# Mutating a minibinder against a Caldicellulosiruptor ATPase domain

The target is the ATP-binding region ATPase domain protein from Caldicellulosiruptor.

Target sequence: MENKFLQLVFTSNLQLVKVVEKEILSFLTRETNISTDELLEFKLIVNELLINAVIHGNKGDSSKSVKVKVGIVDKKLSYIVVEDEGEGFDIGRVFKEYTPYDEKDEIEDLYEFGRGLMIVASLCEKVKQNQKGNKIVAVRRLKKEEDCYV

Starting binder sequence: MNVEETREDDGTVRLRGPADDVADAALDLHDEVPESQAAQWAFQLLKAMDAEGEVEITIKVKVKQ

Modelled complex:
């Protein structure tokens, strides 16, 4: 049984997101046998999680950091934990407080935030925020074991 | 918080309650989990995330002393 882990801490800066994303994808490629399609899906997941932490979690405050932990368990299961230093967002609460026509720029940012997490949820087995809303875990199987006969 | 948390001196943490709340609590404890226990943490977290209703999980965290 072999488990592999990656931990990264980076300054909350959008320009670093691509660098950190590349390191995470390189780790996955090195430690697993993921397909090109799976790699593209991981790229989307990682991008949305990191942008969420920088933009919505830390609100672009470059004095704050983002911590990322990636785990590969039994070469079949992956998880990605992303933690920011913000006060957290609850997507459900944000949508309940939405005012339809008064603060367009703020509303569009909240709308894009919700869509990003929905994309992550659609590509992962499980996605969960902690209660504070500043830490997100996404869990995904690395290999589809077989085409089950229906 | 609808989670009952019990901590033992050897680092054992038991979490019991509604599955969503237990999963939240387990995620918050991730930083306290040493790498040697991270696989157990991942499986216990998945147990809570897959459960409906009430669940109990056990994870191992760093010992304070």
């Amino acid at each position: 049984m072999e488990n592999k882990f990656l931990q990264l801490v980076f300054t909350s800066n959008l320009q670093l997101v691509k660098v950190v994303e590349k390191e995470i994808l390189s780790f996955l490629t090195r430690e697993t046998n993921i397909s090109t399609d799976e790699l593209l899906e991981f790229k989307l997941i990682v991008n949305e999680l990191l942008i969420n932490a920088v933009i919505h979690g830390n609100k672009g405050d470059s004095s704050k950091s983002v911590k990322v932990k990636v785990g590969i368990v039994d070469k079949k299961l992956s998880y990605i934990v992303v933690e920011d230093e913000g006060e957290g967002f609850d997507i459900g609460r944000v949508f309940k407080e939405y005012t339809p026509y008064d603060e367009k720029d703020e509303i569009e940012d909240l709308y894009e935030f919700g869509r990003g997490l929905m994309i992550v949820a659609s590509l992962c087995e499980k996605v969960k925020q902690n209660q504070k809303g500043n830490k997100i875990v996404a869990v995904r199987r690395l290999k589809k074991e077989e085409d089950c006969y229906v | 918080m609808n989670v009952e948390e019990t901590r033992e001196d050897d680092g054992t943490v038991r979490l019991r309650g509604p599955a969503d709340d237990v999963a939240d609590a387990a995620l918050d404890l991730h930083d306290e989990v040493p790498e040697s226990q991270a696989a157990q943490w991942a499986f216990q977290l998945l147990k809570a995330m897959d459960a409906e209703g009430e669940v109990e999980i056990t994870i191992k965290v760093k010992v304070k002393q």

Every structure and binding outcome described here is a computed prediction, and none has been measured experimentally.

## The middle and end of helix 2

What happens when the binder's second helix receives F43R? The mutation is predicted to be beneficial. Phe43 rests against the target's Val73, whereas Arg43 forms a salt bridge with the neighbouring Asp74, in a target loop. A complementary charge seems to be worth more here than a hydrophobic contact. This mutant becomes the parent sequence, the design on which further mutations are made and against which they are judged.

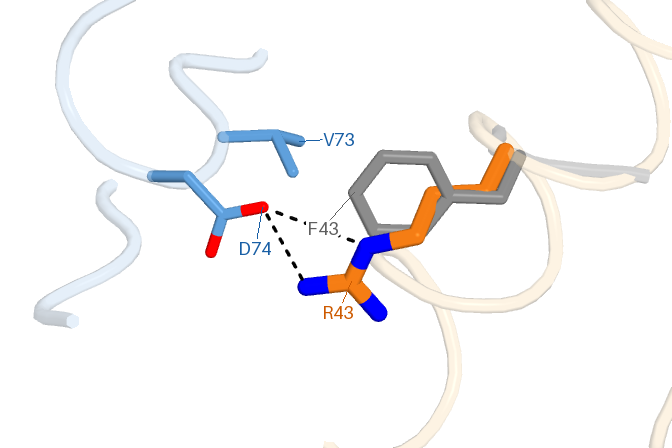
F43R is shown with the old side chain in gray, the new one in orange, and the target's Val73 and Asp74 in blue. In every panel, a dashed line is a polar contact in that particular model; the text follows the consensus of the predictions, so the two can differ.

How does A42I fare, one residue earlier? It too is predicted to be beneficial, and it joins the parent sequence. Ala42 reaches only the target's Tyr79, while isoleucine also reaches Leu77. The binder's Leu46 gains contacts with target Lys126 and Val139, although its Leu27 loses target Val81. The larger side chain probably fills the space over these hydrophobic strand residues more completely.

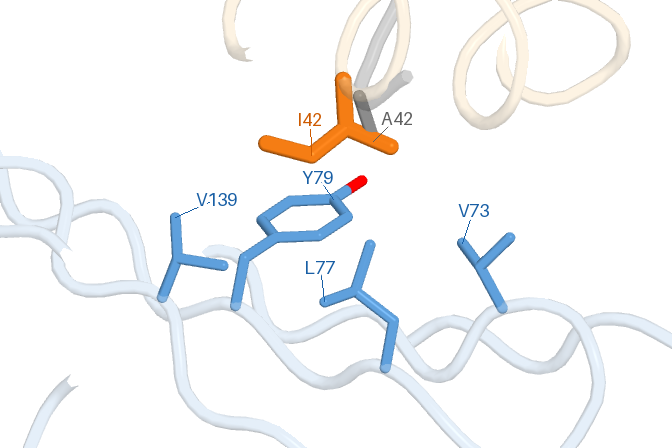
A42I is shown with the target's Val73, Leu77, Tyr79 and Val139.

What about D50W, farther along the same helix? The prediction is strongly deleterious, so Asp50 stays. Aspartate forms a salt bridge with the target's Lys126. Tryptophan can lie against that lysine but cannot pair with its charge, which suggests that the charge pairing is what matters.

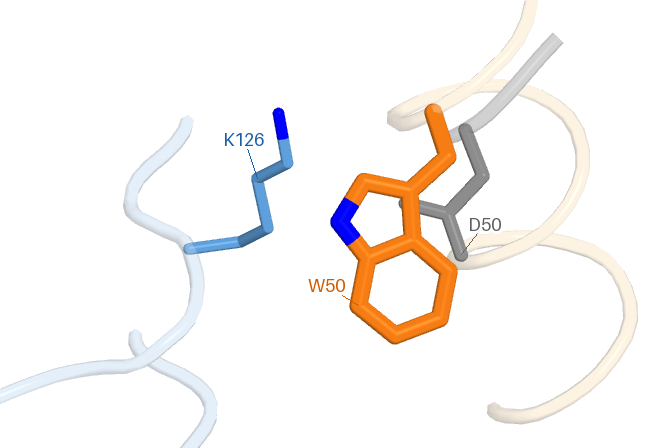
D50W is shown beside the target's Lys126.

## Helix 1 and the loop after it

What does V33Q do in the loop between the binder's helices? This mutant is predicted to be strongly deleterious and is set aside. Neither valine nor glutamine keeps a steady contact with the target, so the interface does not explain the result. Valine may help hold the binder's own fold together, but that is conjecture.

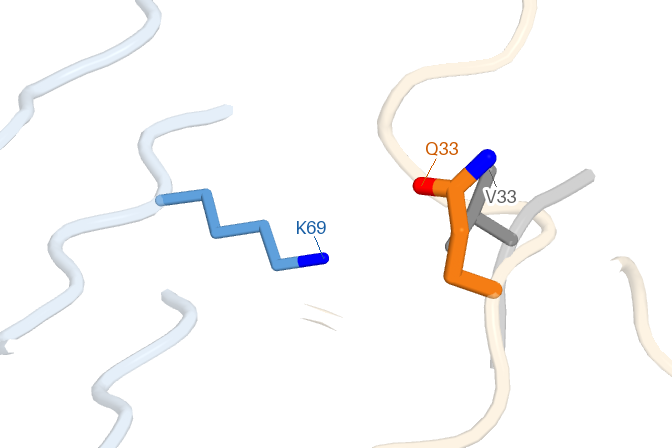
V33Q is shown with the target's Lys69.

And D28L, in the first helix? Again, a strongly deleterious effect is predicted. Asp28 makes a hydrogen bond to the target's Asn130. A leucine side chain cannot form that bond, and it only grazes target Asn130 and Lys135. A polar interaction is apparently given up for very little packing, and the parent sequence keeps its aspartate.

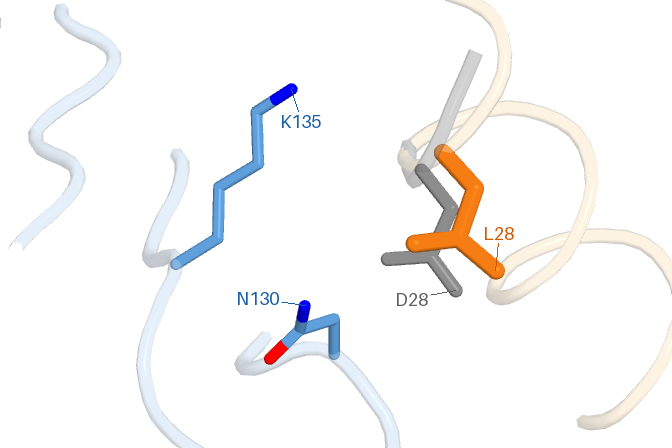
D28L is shown with the target's Asn130 and Lys135.

One turn farther on, what should we expect from D31Y? It is predicted to be strongly deleterious, and Asp31 remains. The aspartate sits near a like charge, the target's Glu83, but also forms a salt bridge with target Lys135. Tyrosine removes both the repulsion and the bridge, and merely brushes the target's Lys67 and Lys69.

Other contacts shift as well. Binder Asp21 and Asp24 gain hydrogen bonds to target Gln131, and binder Leu27 regains target Val81. Meanwhile, binder Asp28 loses its hydrogen bond, and binder Ala38 and Ala39 come away from target Phe5 and Val73. On balance, this lysine-rich patch appears to favor an acid despite the nearby glutamate.

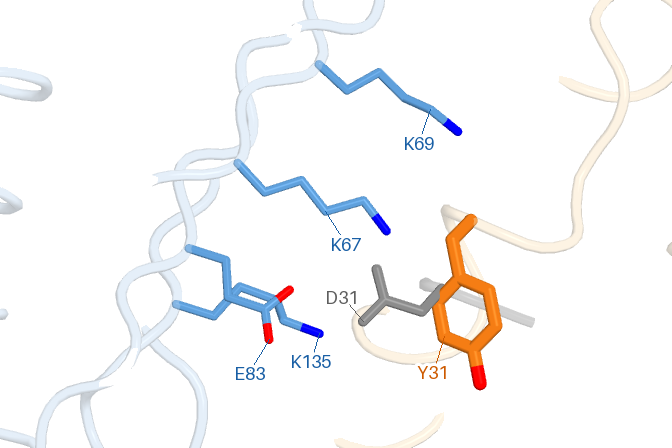
D31Y is shown among the target's Lys67, Lys69, Glu83 and Lys135.

## The first turns of helix 2

Back in the second helix, what follows from I42L? The swap is predicted to be neutral, so the parent sequence keeps isoleucine. Leucine holds on to the target's Leu77 and Tyr79 and adds Val73 and Val139, but the binder's Leu46 loses its own contact with Leu77. The gains and the loss may simply cancel.

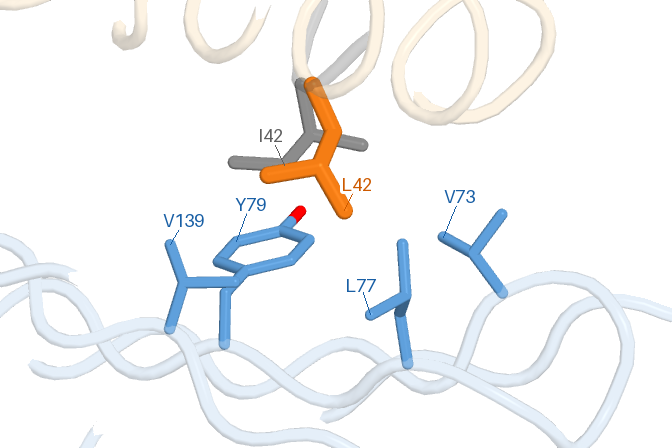
I42L is shown with the target's Val73, Leu77, Tyr79 and Val139.

How does the design respond to A39Q, a turn earlier? The predicted effect is strongly deleterious, and the mutation is dropped. Glutamine preserves alanine's contact with the target's Val73 and adds hydrogen bonds to target Asn3 and Asp74. However, binder Ala38 loses target Phe5, and binder Ile42 and Leu46 both lose target Leu77. The longer side chain plausibly nudges the helix out of place, at a cost the new hydrogen bonds cannot repay.

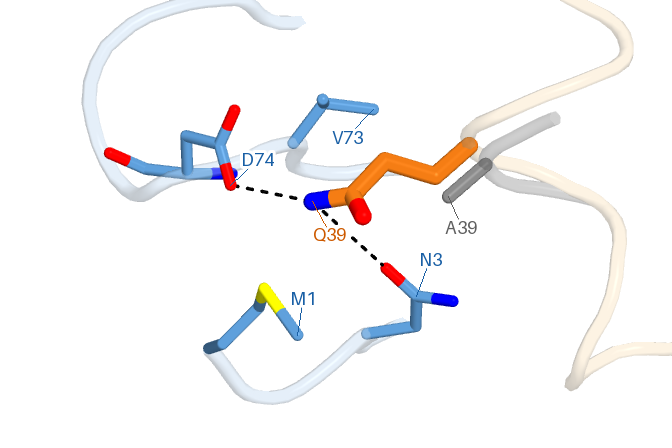
A39Q is shown with the target's Met1, Asn3, Val73 and Asp74.

What of A38N, next door? This one is predicted to be beneficial and is carried into the parent sequence. Alanine and asparagine both sit against the target's Phe5, so the contacts offer no clear reason. A modestly larger polar side chain may fit this spot a little more closely.

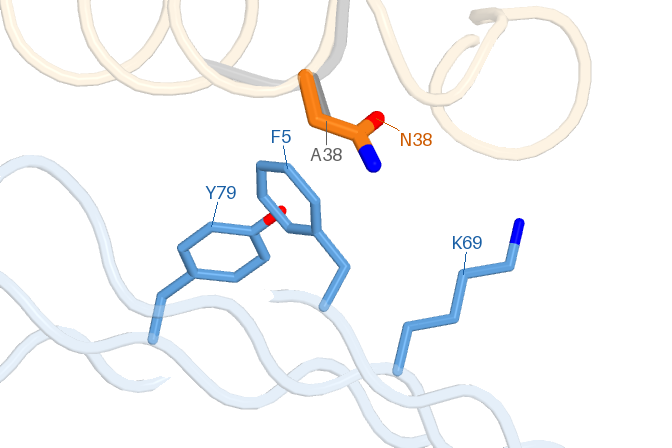
A38N is shown with the target's Phe5, Lys69 and Tyr79.

## Strand 1

What comes of E5Y, in the binder's first strand? It is predicted to be deleterious, so Glu5 is retained. Neither side chain has a lasting contact with the target, leaving the result unexplained by the interface. Any effect may act through the binder's own structure or charge.

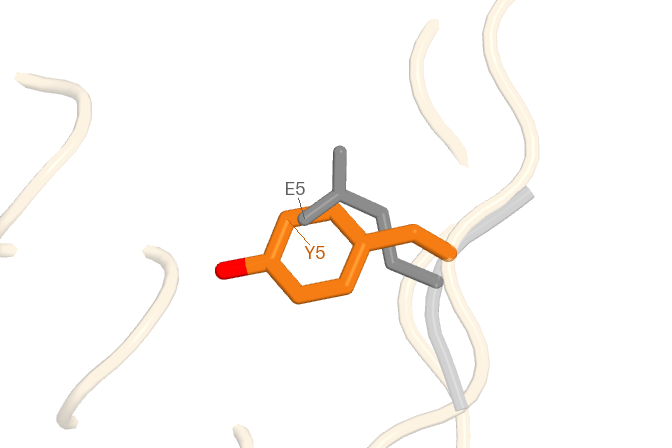
E5Y is shown with no target residue close enough to be drawn.

## The target-facing sides of the helices

What if helix 2 now takes N38Y? The prediction is deleterious, and asparagine stays. Tyrosine meets the target's Phe5 just as asparagine does, without gaining another partner. Aromatic rings often pair well, but this position may have too little room to benefit from one.

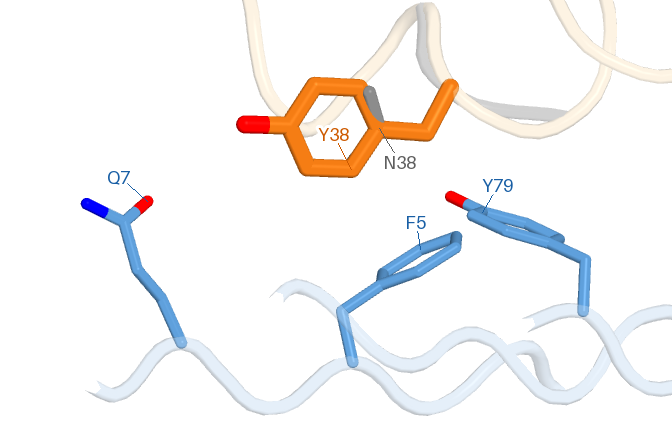
N38Y is shown with the target's Phe5, Gln7 and Tyr79.

With Asn38 in the parent sequence, how does I42L fare? Once more it is predicted to be neutral and is not adopted. Leucine again adds the target's Val73 and Val139 to its contacts, while binder Leu46 again loses target Leu77. Touching more residues need not improve predicted binding.

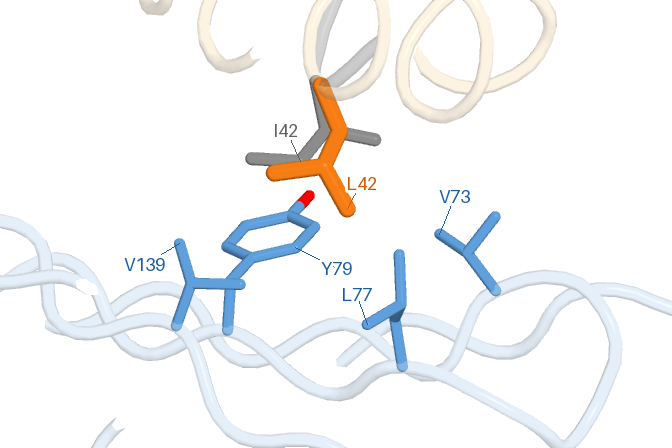
I42L is shown with target residues Val73, Leu77, Tyr79 and Val139.

What does A39S bring to the same helix? A deleterious effect is predicted, so alanine is kept. Ala39 nestles against the target's Val73, whereas serine only skims Val73 and target Asn3. Taken with the glutamine mutant, this suggests that the position needs a side chain that is both small and nonpolar.

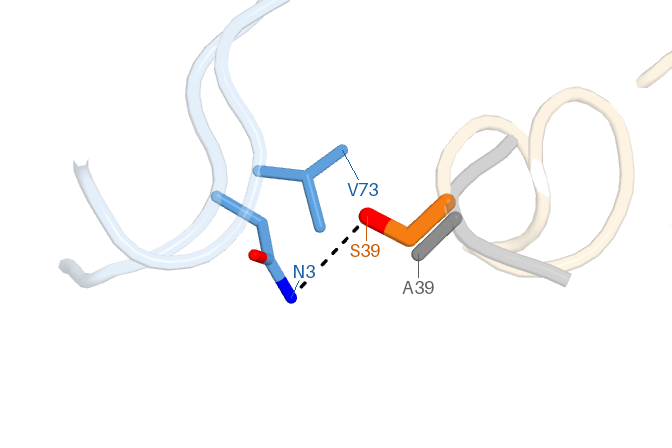
A39S is shown with the target's Asn3 and Val73.

And L45Y, midway along helix 2? It is predicted to be strongly deleterious and is left behind. Both leucine and tyrosine contact the target's Val137, so no lost partner accounts for the drop. A rigid ring tipped with a hydroxyl may fit poorly in a space that suits an aliphatic side chain.

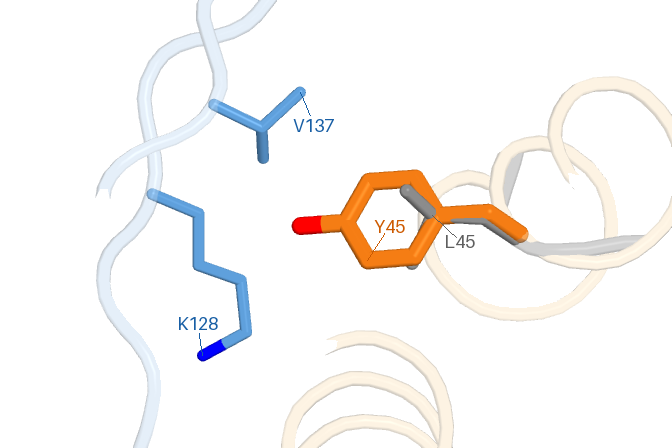
L45Y is shown with the target's Lys128 and Val137.

Where does I42V leave the design? The mutation is predicted to be deleterious, and Ile42 remains. Valine still touches the target's Leu77 and Tyr79 and even adds Val139, so the partners alone do not explain it. Size is the likelier reason, since alanine and valine both fall short of isoleucine while the equally large leucine matches it.

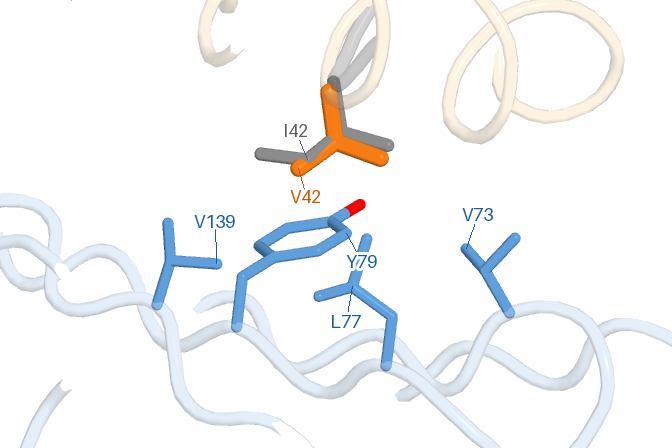
I42V is shown with the target's Val73, Leu77, Tyr79 and Val139.

Over in helix 1, what is the effect of L27R? It is predicted to be strongly deleterious, and the parent sequence stands. Leu27 lies against the target's Asn130, Lys135 and Val137, with a backbone hydrogen bond to Lys135. The mutant cannot be placed reliably on the target, so its contacts are unknown. Arginine would presumably disturb the packing and bring a positive charge close to that lysine.

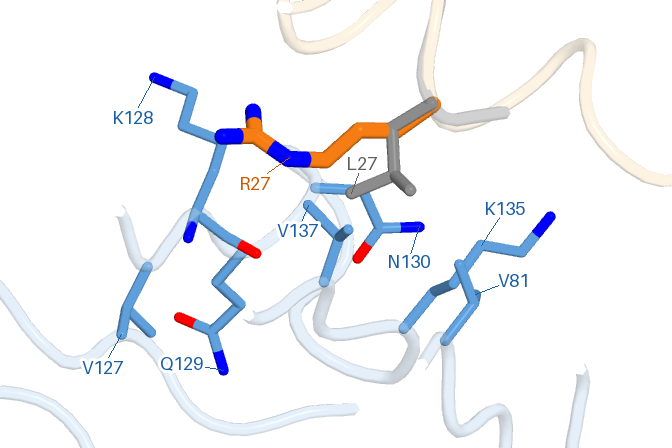
L27R is laid onto the earlier design's pose, with target residues including Val81, Asn130, Lys135 and Val137.

## The whole interface

The best design overall carries A38N+A42I+F43R. It is predicted to bind far better than the starting design, and its interface is modelled with confidence.

Final binder sequence: MNVEETREDDGTVRLRGPADDVADAALDLHDEVPESQNAQWIRQLLKAMDAEGEVEITIKVKVKQ

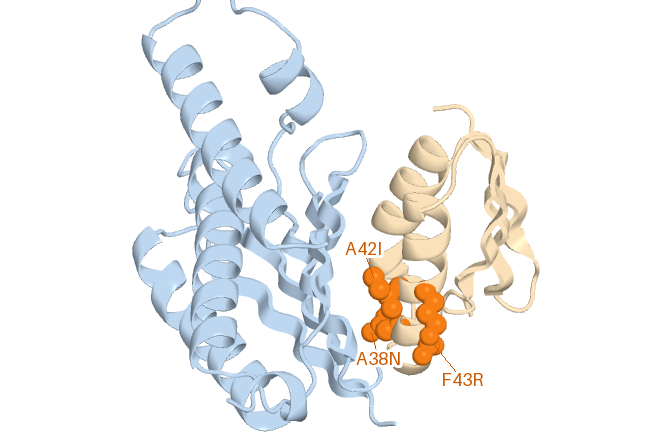
The whole final complex is shown with the target in pale blue, the binder in pale orange, and the side chains that differ from the start as orange spheres.

So what does this target want from a binder? The predictions favor two helices that lay well-sized hydrophobic side chains across its strands. Binder Leu27 and Leu45 meet target Val137, and isoleucine or leucine at position 42 covers target Leu77 and Tyr79. Position 39 is best served by alanine against target Val73, and position 38 by asparagine against target Phe5. The binder's Trp41, Leu46 and Met49 add further packing, though no mutant tests them.

Around that core, the predictions favor complementary charges and polar partners. Binder Arg43 pairs with target Asp74, binder Asp50 with target Lys126, and binder Asp31 with target Lys67, Lys69 and Lys135. Binder Asp28 hydrogen-bonds to target Asn130, while the untested Asp20 and Asp24 pair with target Lys128.

The predictions argue against trading the acids at 28, 31 and 50 for hydrophobic or aromatic residues. They also disfavor arginine at 27, tyrosine at 38 or 45, polar side chains at 39, and smaller ones at 42. Even the binder's Glu5 and Val33, which make no steady contact with the target, should not be assumed free to change.